# Mutating a nanobody against a MurNAc-LAA domain protein

The target was a MurNAc-LAA domain-containing protein from Lachnospiraceae, possibly represented here by a single domain.

Target sequence: MRVYISPSSQTENVGVGSYGTEAARMQQLSNIVVAALRNMGHTVYGGDNSLTLSQRIQASNNTGVDCHVALHSNAGGGTGPEVWYYSTSNNGKRLAQNILAEIEDVSGCPKSRGVKGSTDYAELKQTSAPAVIVEVAFHDNASDVNWIIGHMNEIGQAIANGINAF

Starting nanobody (VHH, 118 residues): EVQLQASGGGLVQPGGSLRLSCAASGITISTYYMSWYRQAPGKQREVVATIFSDGDIDYQDSVEGRFTISRDMAKNTVYLQMNSLKPEDTAVYFCNAYFRTDDSRNYWGQGTQVTVSS

The site was largely made of target loops, including Gln10 to Asn13, the glycine-rich stretch from Ser73 to Gly78, Arg113, Asp120 and Tyr121. Strands contributed His72, Trp84, Lys116 and Glu135, among others, and helices added Glu22 and Leu53. Numbering runs sequentially along each chain and follows no antibody scheme.

All structures and binding effects here came from computation, not measurement. Each trial mutated the best nanobody so far, called the baseline, and was compared with it.

Trial 1. Glycine replaced Phe52, tyrosine Asp54, alanine Arg100 and tyrosine Ser104. On the target, Phe52 had packed against Gly76, Arg113 and Phe138, Asp54 had paired with Lys116, Arg100 with Glu22 and Glu135, and Ser104 had hydrogen-bonded to Glu12. In this variant, predicted recognition of the target was far poorer. No reliable binding pose emerged. Removing an aromatic ring and several salt bridges together was probably too much.

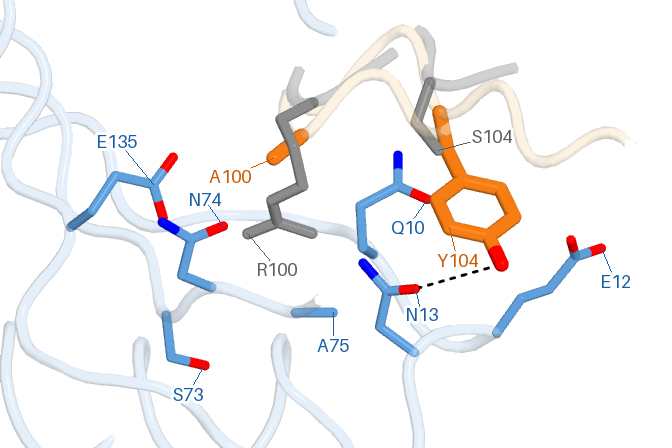
Alanine in place of Arg100 and tyrosine in place of Ser104, near target Glu12, Asn74 and Glu135, with old side chains gray, new ones orange and target residues blue. Throughout, dashed lines are the polar contacts of just the one model drawn; the text follows the consensus of the predictions, so the two can differ.

Trial 2. Serine went in place of Asp58 in CDR2, which had lain against target Gly78 and formed a salt bridge with Arg113. The verdict was a predicted gain. Ser58 hydrogen-bonded to the backbone of target Gly77, while binder Asp56 took over the pairing with Arg113. A small hydroxyl plausibly suited the exposed backbone of the glycine loop. Ser58 entered the baseline.

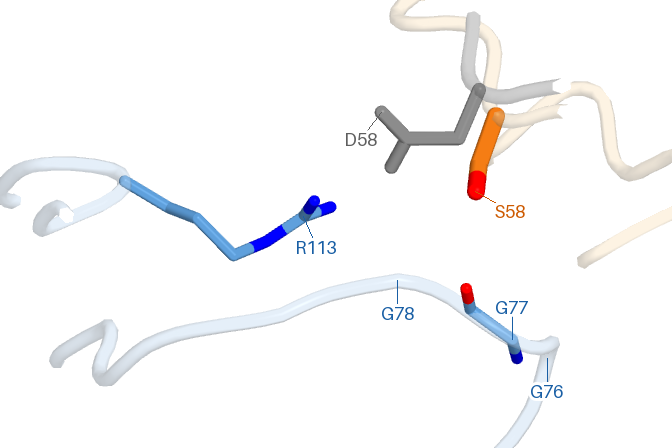
Serine in place of Asp58, beside target Gly77, Gly78 and Arg113.

Trial 3. Tryptophan went in place of Arg100 in CDR3, which in this baseline contacted target Trp84 and Tyr121 and paired with Glu135. As far as predicted binding went, the mutation was detrimental. Trp100 kept contact with all three and reached target Ile133, but could form no salt bridge. The added packing apparently did not make up for the lost charge, and Arg100 stayed.

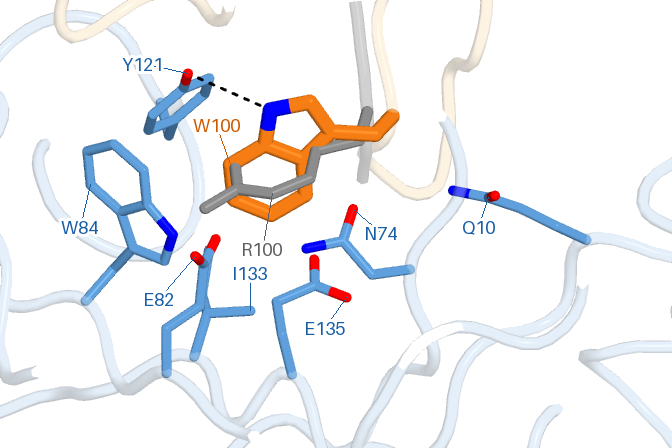
Tryptophan in place of Arg100, among target Trp84, Tyr121, Ile133 and Glu135.

Trial 4. Lysine replaced Tyr33, leucine Tyr98, asparagine Asp102 and aspartate Ser104. The two tyrosines had hydrogen-bonded to target Asn74 and Asn13, respectively, Asp102 to Ser8 and Ser9, and Ser104 to Gln10 and Glu12. Asp102 had also paired with target Arg56. For this variant, the computed strength of binding shrank. Lys33 kept the Asn74 bond, but Leu98 and Asn102 only grazed the target, and Asp104 sat near the like charge of target Glu22. Lost polar contacts and repulsion may both have contributed.

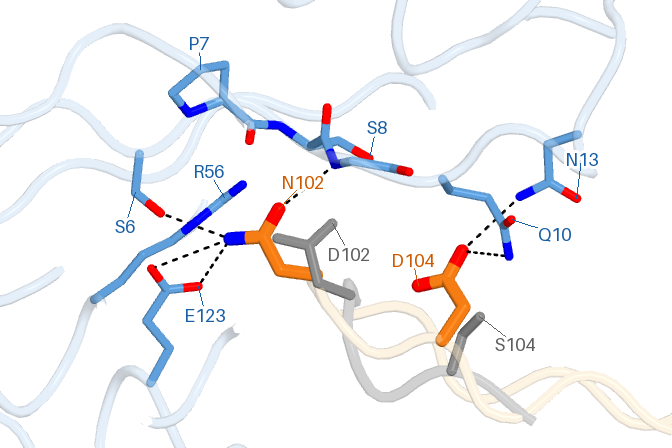
Asparagine in place of Asp102 and aspartate in place of Ser104, near target Ser8, Gln10 and Arg56.

Trial 5. Lysine went in place of Thr31 in CDR1, which had rested against target Asp120. In the Lys31 variant, predicted recognition was intact, at about the baseline level. Lysine kept the packing and added a salt bridge to Asp120. The pair may have only repaid the cost of shedding water and ordering a flexible side chain. Thr31 was retained.

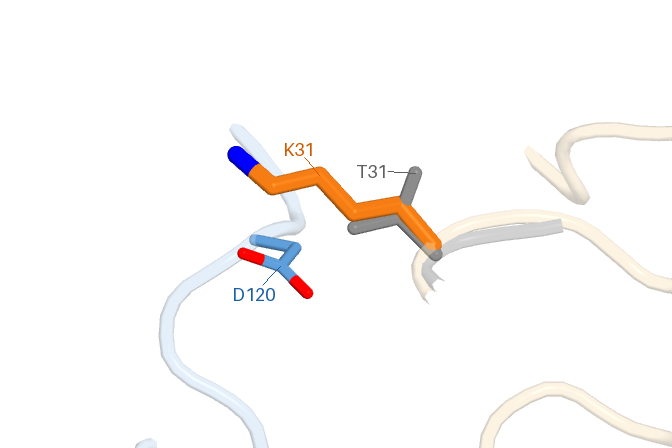
Lysine in place of Thr31, next to target Asp120.

Trial 6. Tyrosine went in place of Phe52 in CDR2, whose ring had packed against target Gly76, Arg113 and Phe138. The computed verdict was a gain. Tyr52 preserved that packing and added hydrogen bonds to the backbone of target Gly76 and Gly78. Glycines leave their backbone accessible, so a hydroxyl on an already seated ring probably found partners cheaply. Tyr52 was carried forward.

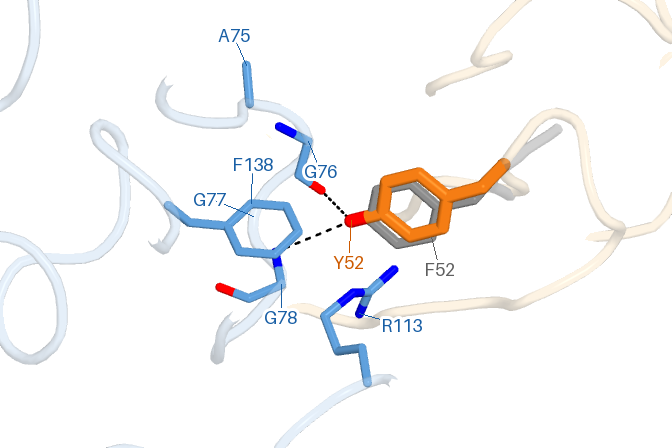
Tyrosine in place of Phe52, with target Gly76, Gly78, Arg113 and Phe138.

Trial 7. Aspartate replaced both Thr31 and Thr50, leucine replaced Tyr52, and glycine replaced Ser53. Thr31 had touched target Asp120, Thr50 and Tyr52 had bonded to the glycine loop, and Ser53 had brushed Trp84 and Tyr121. For predicted binding, the set was severely detrimental. The variant could not be placed confidently on the target. Plausible causes included an acid facing Asp120 and the loss of both hydroxyls at the loop.

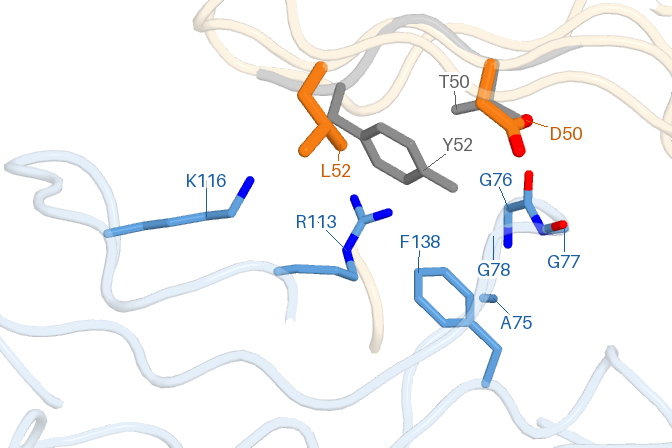
Leucine in place of Tyr52 and aspartate in place of Thr50, overlaid on the baseline pose near target Gly76, Gly78 and Phe138.

Trial 8. Histidine replaced Thr31, asparagine Ser53, aspartate Ser58 and tyrosine Thr101. On the target, Thr31 had touched Asp120, Ser53 had skimmed Trp84 and Tyr121, Ser58 had bonded to the Gly76 backbone, and Thr101 had contacted Gln10 and Tyr121. The predicted strength of binding grew. His31 hydrogen-bonded to target Asp120 and Asn53 to Tyr121, while Asp58 regained Arg113 as binder Asp56 let it go. Tyr101 packed among target His72, Tyr121, Ile133 and Glu135, and hydrogen-bonded to the last. Filling that space may have helped, but no mutation could be credited alone. All four joined the baseline.

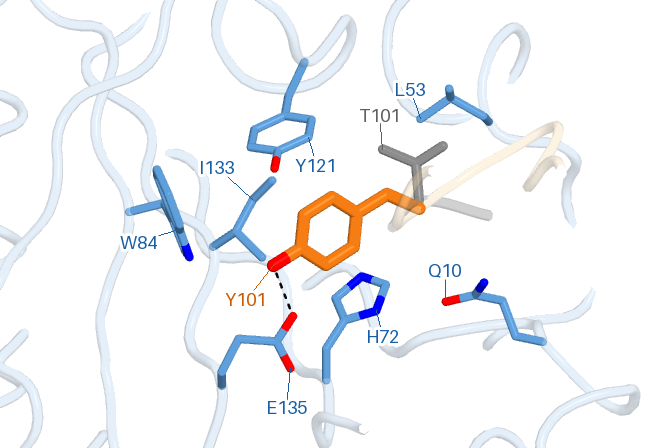
Tyrosine in place of Thr101, among target His72, Tyr121, Ile133 and Glu135.

Trial 9. Isoleucine went in place of Tyr52, which had bonded to the backbone of target Gly76 and Gly78 and packed on Phe138. In the Ile52 variant, modelled recognition was much poorer. Isoleucine lay against target Trp84 and Lys116 instead, and binder Tyr33 and Tyr98 lost their hydrogen bonds. A branched aliphatic group apparently could not substitute for the flat ring at the loop.

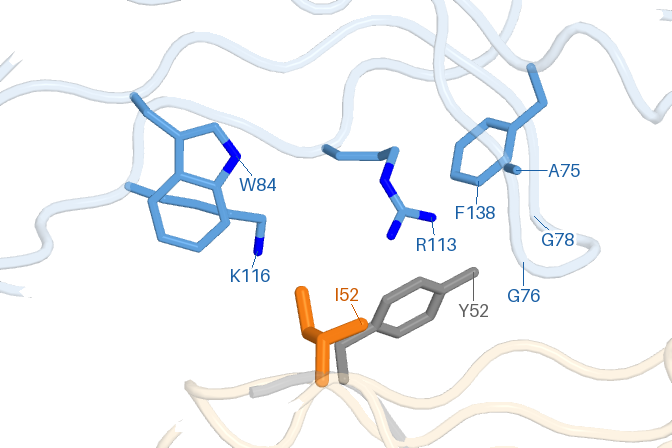
Isoleucine in place of Tyr52, with target Gly76, Trp84, Lys116 and Phe138.

Trial 10. Aspartate went in place of the same Tyr52, the partner of target Gly76, Gly78 and Phe138. The verdict was a large predicted loss. Asp52 paired with target Lys116, but binder Asp54 lost its own bridge to that lysine. In effect, one salt bridge seemed to have been swapped for another while the ring's contacts disappeared.

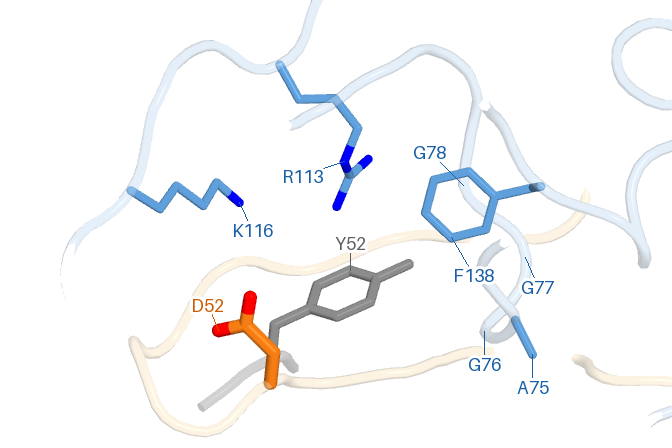
Aspartate in place of Tyr52, with target Gly76, Gly78, Lys116 and Phe138.

Trial 11. Aspartate replaced Asn53, alanine Asp54, asparagine Asp58 and valine Phe99. On the target, Asn53 had bonded to Tyr121, Asp54 and Asp58 had paired with Lys116 and Arg113, and Phe99 had packed on Asp120 and Tyr121. As far as computed binding went, the combination was strongly detrimental. The pose shifted. Asp53 still bonded to target Tyr121 and Asn58 reached the Gly77 backbone, but both salt bridges and the Phe99 packing were gone. Together these had probably helped orient the nanobody.

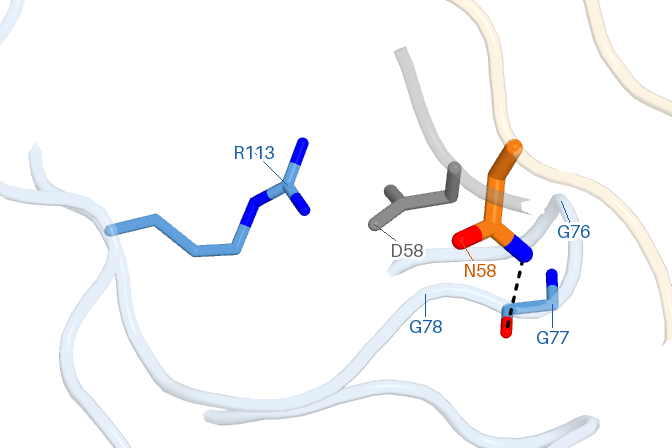
Asparagine in place of Asp58, beside target Gly77, Gly78 and Arg113.

Trial 12. Serine went in place of Asp102 in CDR3, whose only steady contact in this baseline was with target Leu53. For the Ser102 variant, the predicted strength of binding shrank sharply. Serine hardly reached Leu53, and binder Phe99 came off target Asp120. These small changes did not explain so large an effect.

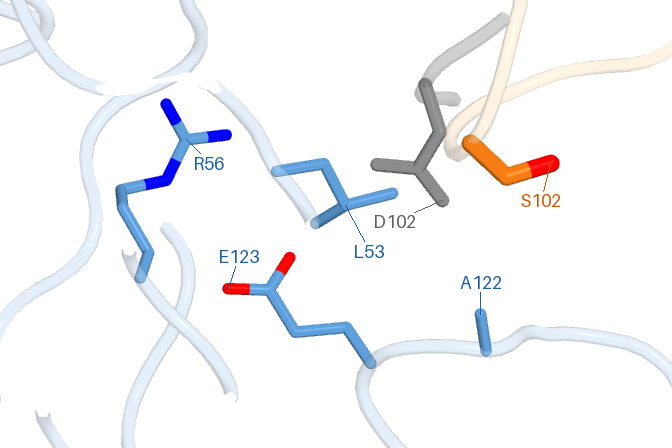
Serine in place of Asp102, near target Leu53, Arg56 and Glu123.

Trial 13. Arginine replaced both Tyr33 and Ser104, serine replaced Tyr101, and glutamate replaced Asp102. Tyr33 had bonded to target Asn74, Tyr101 had filled the space by His72 and Ile133, Asp102 had touched Leu53, and Ser104 had skirted Gln10 and Glu12. Predicted recognition was far poorer. Arg33 bonded to the target's Ala75 backbone, and Glu102 engaged Ser8, Ser9 and Arg56, but Ser101 and Arg104 made only glancing contact. The new bonds perhaps could not offset the loss of two tyrosines.

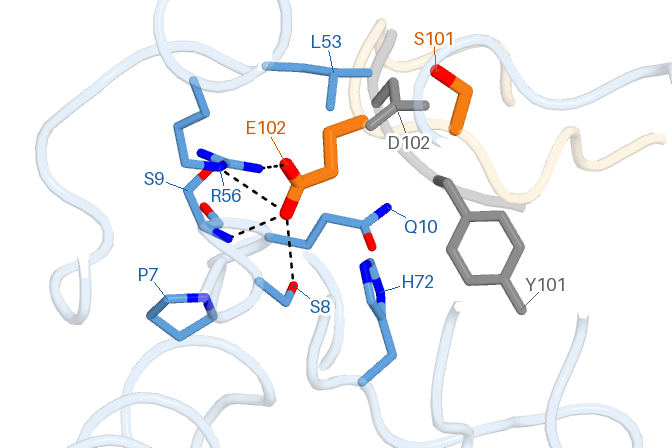
Glutamate in place of Asp102 and serine in place of Tyr101, near target Ser8, Ser9, Arg56 and His72.

Trial 14. Glutamate replaced both Asp54 and Asp58, isoleucine replaced Tyr98, and glutamine replaced Ser104. The aspartates had paired with target Lys116 and Arg113, Tyr98 had bonded to Asn13, and Ser104 had lain loosely by Gln10 and Glu12. The computed verdict was a heavy loss. Glu58 kept its salt bridge, but the other three new residues scarcely met the target, and binder His31 and Tyr33 lost their hydrogen bonds. Preserving charge was apparently not enough, though the causes could not be separated.

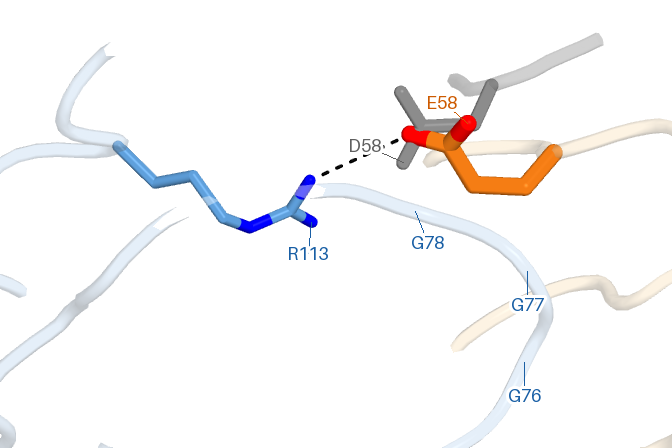
Glutamate in place of Asp58, beside target Gly78 and Arg113.

Trial 15. Leucine replaced His31, Thr50 and Phe99, and histidine replaced Tyr33. His31 had bonded to target Asp120, Tyr33 to Asn74 and Thr50 to the Gly76 backbone, while Phe99 had packed on Asp120 and Tyr121. For predicted binding, these mutations were highly detrimental. No trustworthy pose was found. Leucine side chains cannot form hydrogen bonds, which likely made them a poor match for this polar surface.

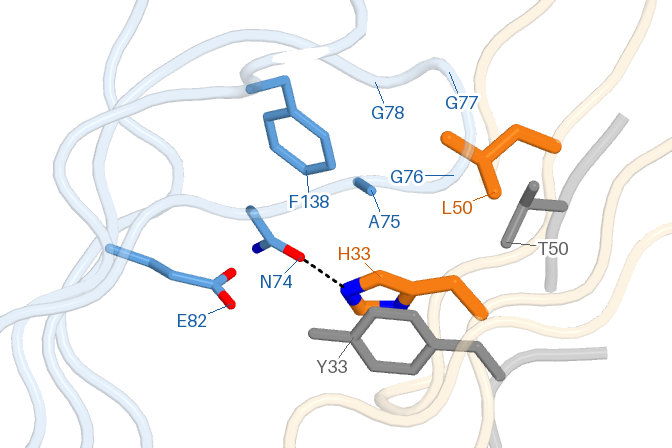
Histidine in place of Tyr33 and leucine in place of Thr50, near target Asn74, Ala75 and Gly76.

Trial 16. Alanine went in place of Thr50 in CDR2, which had packed on target Gly76 and hydrogen-bonded to its backbone. For the Ala50 variant, the modelled strength of binding fell steeply. Alanine made only faint contact with Gly76, and the binder's framework residue Val47 lost its packing there too. Threonine's hydroxyl and compact branch probably helped seat the loop.

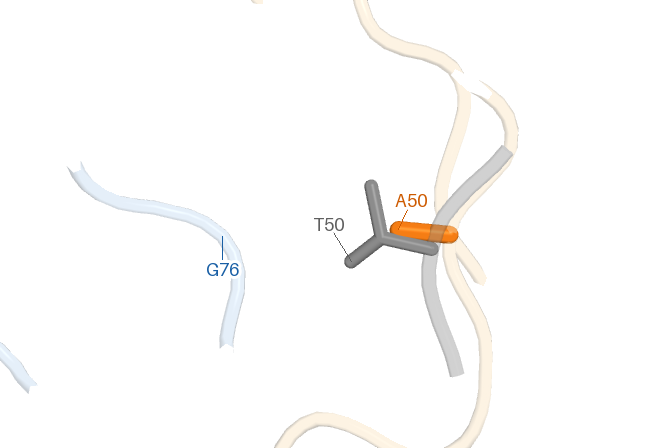
Alanine in place of Thr50, next to target Gly76.

Trial 17. Isoleucine went in place of Asp58, which had touched target Gly78 and paired with Arg113. In the Ile58 variant, predicted recognition was much poorer. Isoleucine still packed on Gly78, and binder Asp56 picked up Arg113, as it had in trial 2. Unlike serine, however, isoleucine offered the loop no hydrogen bond. The position seemed to need polarity more than charge itself.

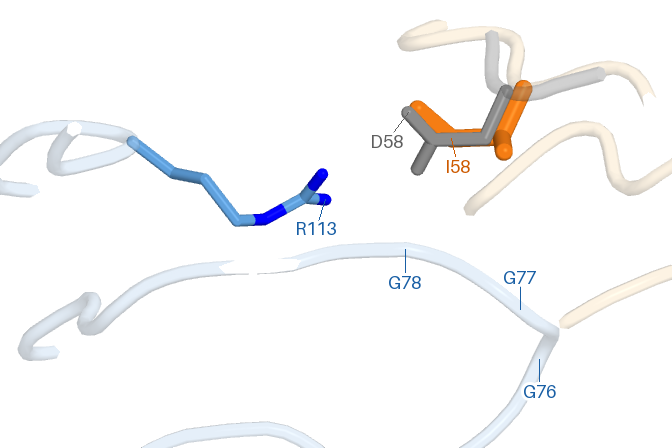
Isoleucine in place of Asp58, beside target Gly78 and Arg113.

Trial 18. Leucine went in place of Asp102, which had rested against target Leu53. The verdict was a large predicted loss. Leu102 kept that packing, but binder Tyr52, Phe99 and Arg100 lost contacts with target Gly78, Asp120 and Gln10, respectively. Since serine also fared badly, aspartate may have shaped CDR3 or attracted target Arg56, its partner in an earlier baseline. The contacts did not settle this.

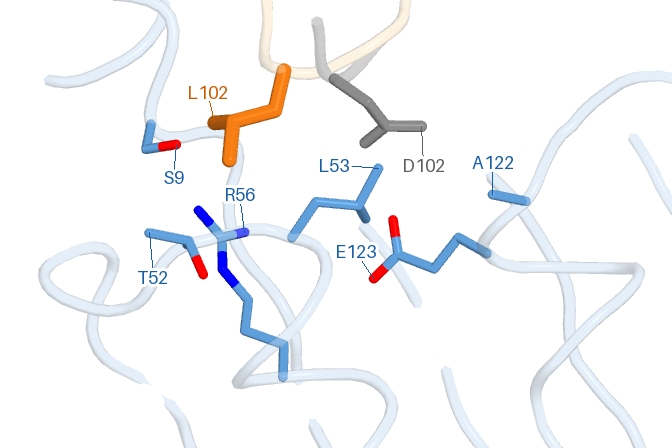
Leucine in place of Asp102, near target Leu53, Arg56 and Glu123.

The best design overall came from trial 8. It carried His31, Tyr52, Asn53 and Tyr101, with position 58 back at the original aspartate. It was predicted to bind far better than the starting nanobody, through a confidently modelled interface.

Final sequence: EVQLQASGGGLVQPGGSLRLSCAASGITISHYYMSWYRQAPGKQREVVATIYNDGDIDYQDSVEGRFTISRDMAKNTVYLQMNSLKPEDTAVYFCNAYFRYDDSRNYWGQGTQVTVSS

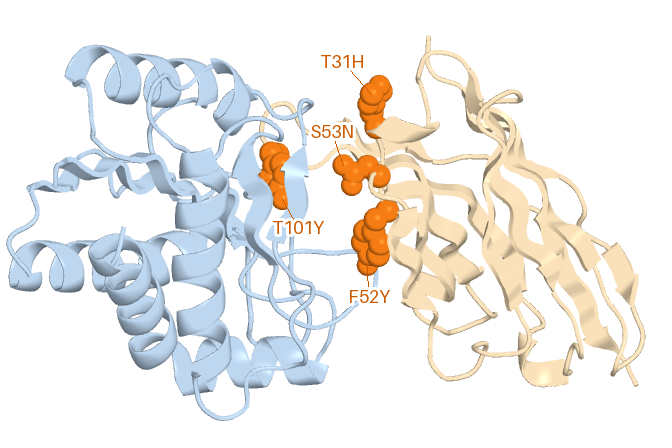
The whole final complex, with the target pale blue, the binder pale orange and side chains that differ from the start as orange spheres.

The predictions favored a binder that met the target's glycine loop with hydroxyl groups and an aromatic ring. Single mutations supported threonine at binder position 50, tyrosine at 52, and a small polar residue, serine or aspartate, at 58. In CDR3, they favored Arg100, facing target Glu22 and Glu135, and Asp102, for less clear reasons.

Support for the other binder positions came mainly from grouped mutations. The favored design placed Tyr101 by target His72 and Ile133, His31 and Phe99 at Asp120, Asn53 at Tyr121, and Asp54 at Lys116, while Tyr33 and Tyr98 bonded to Asn74 and Asn13.

The predictions argued against removing the ring at 52, trimming 50 or 102, and putting hydrophobic side chains in place of the charged ones at 58, 100 or 102. A new salt bridge alone did not improve predicted binding at 31, and at 52 it was no substitute for the tyrosine.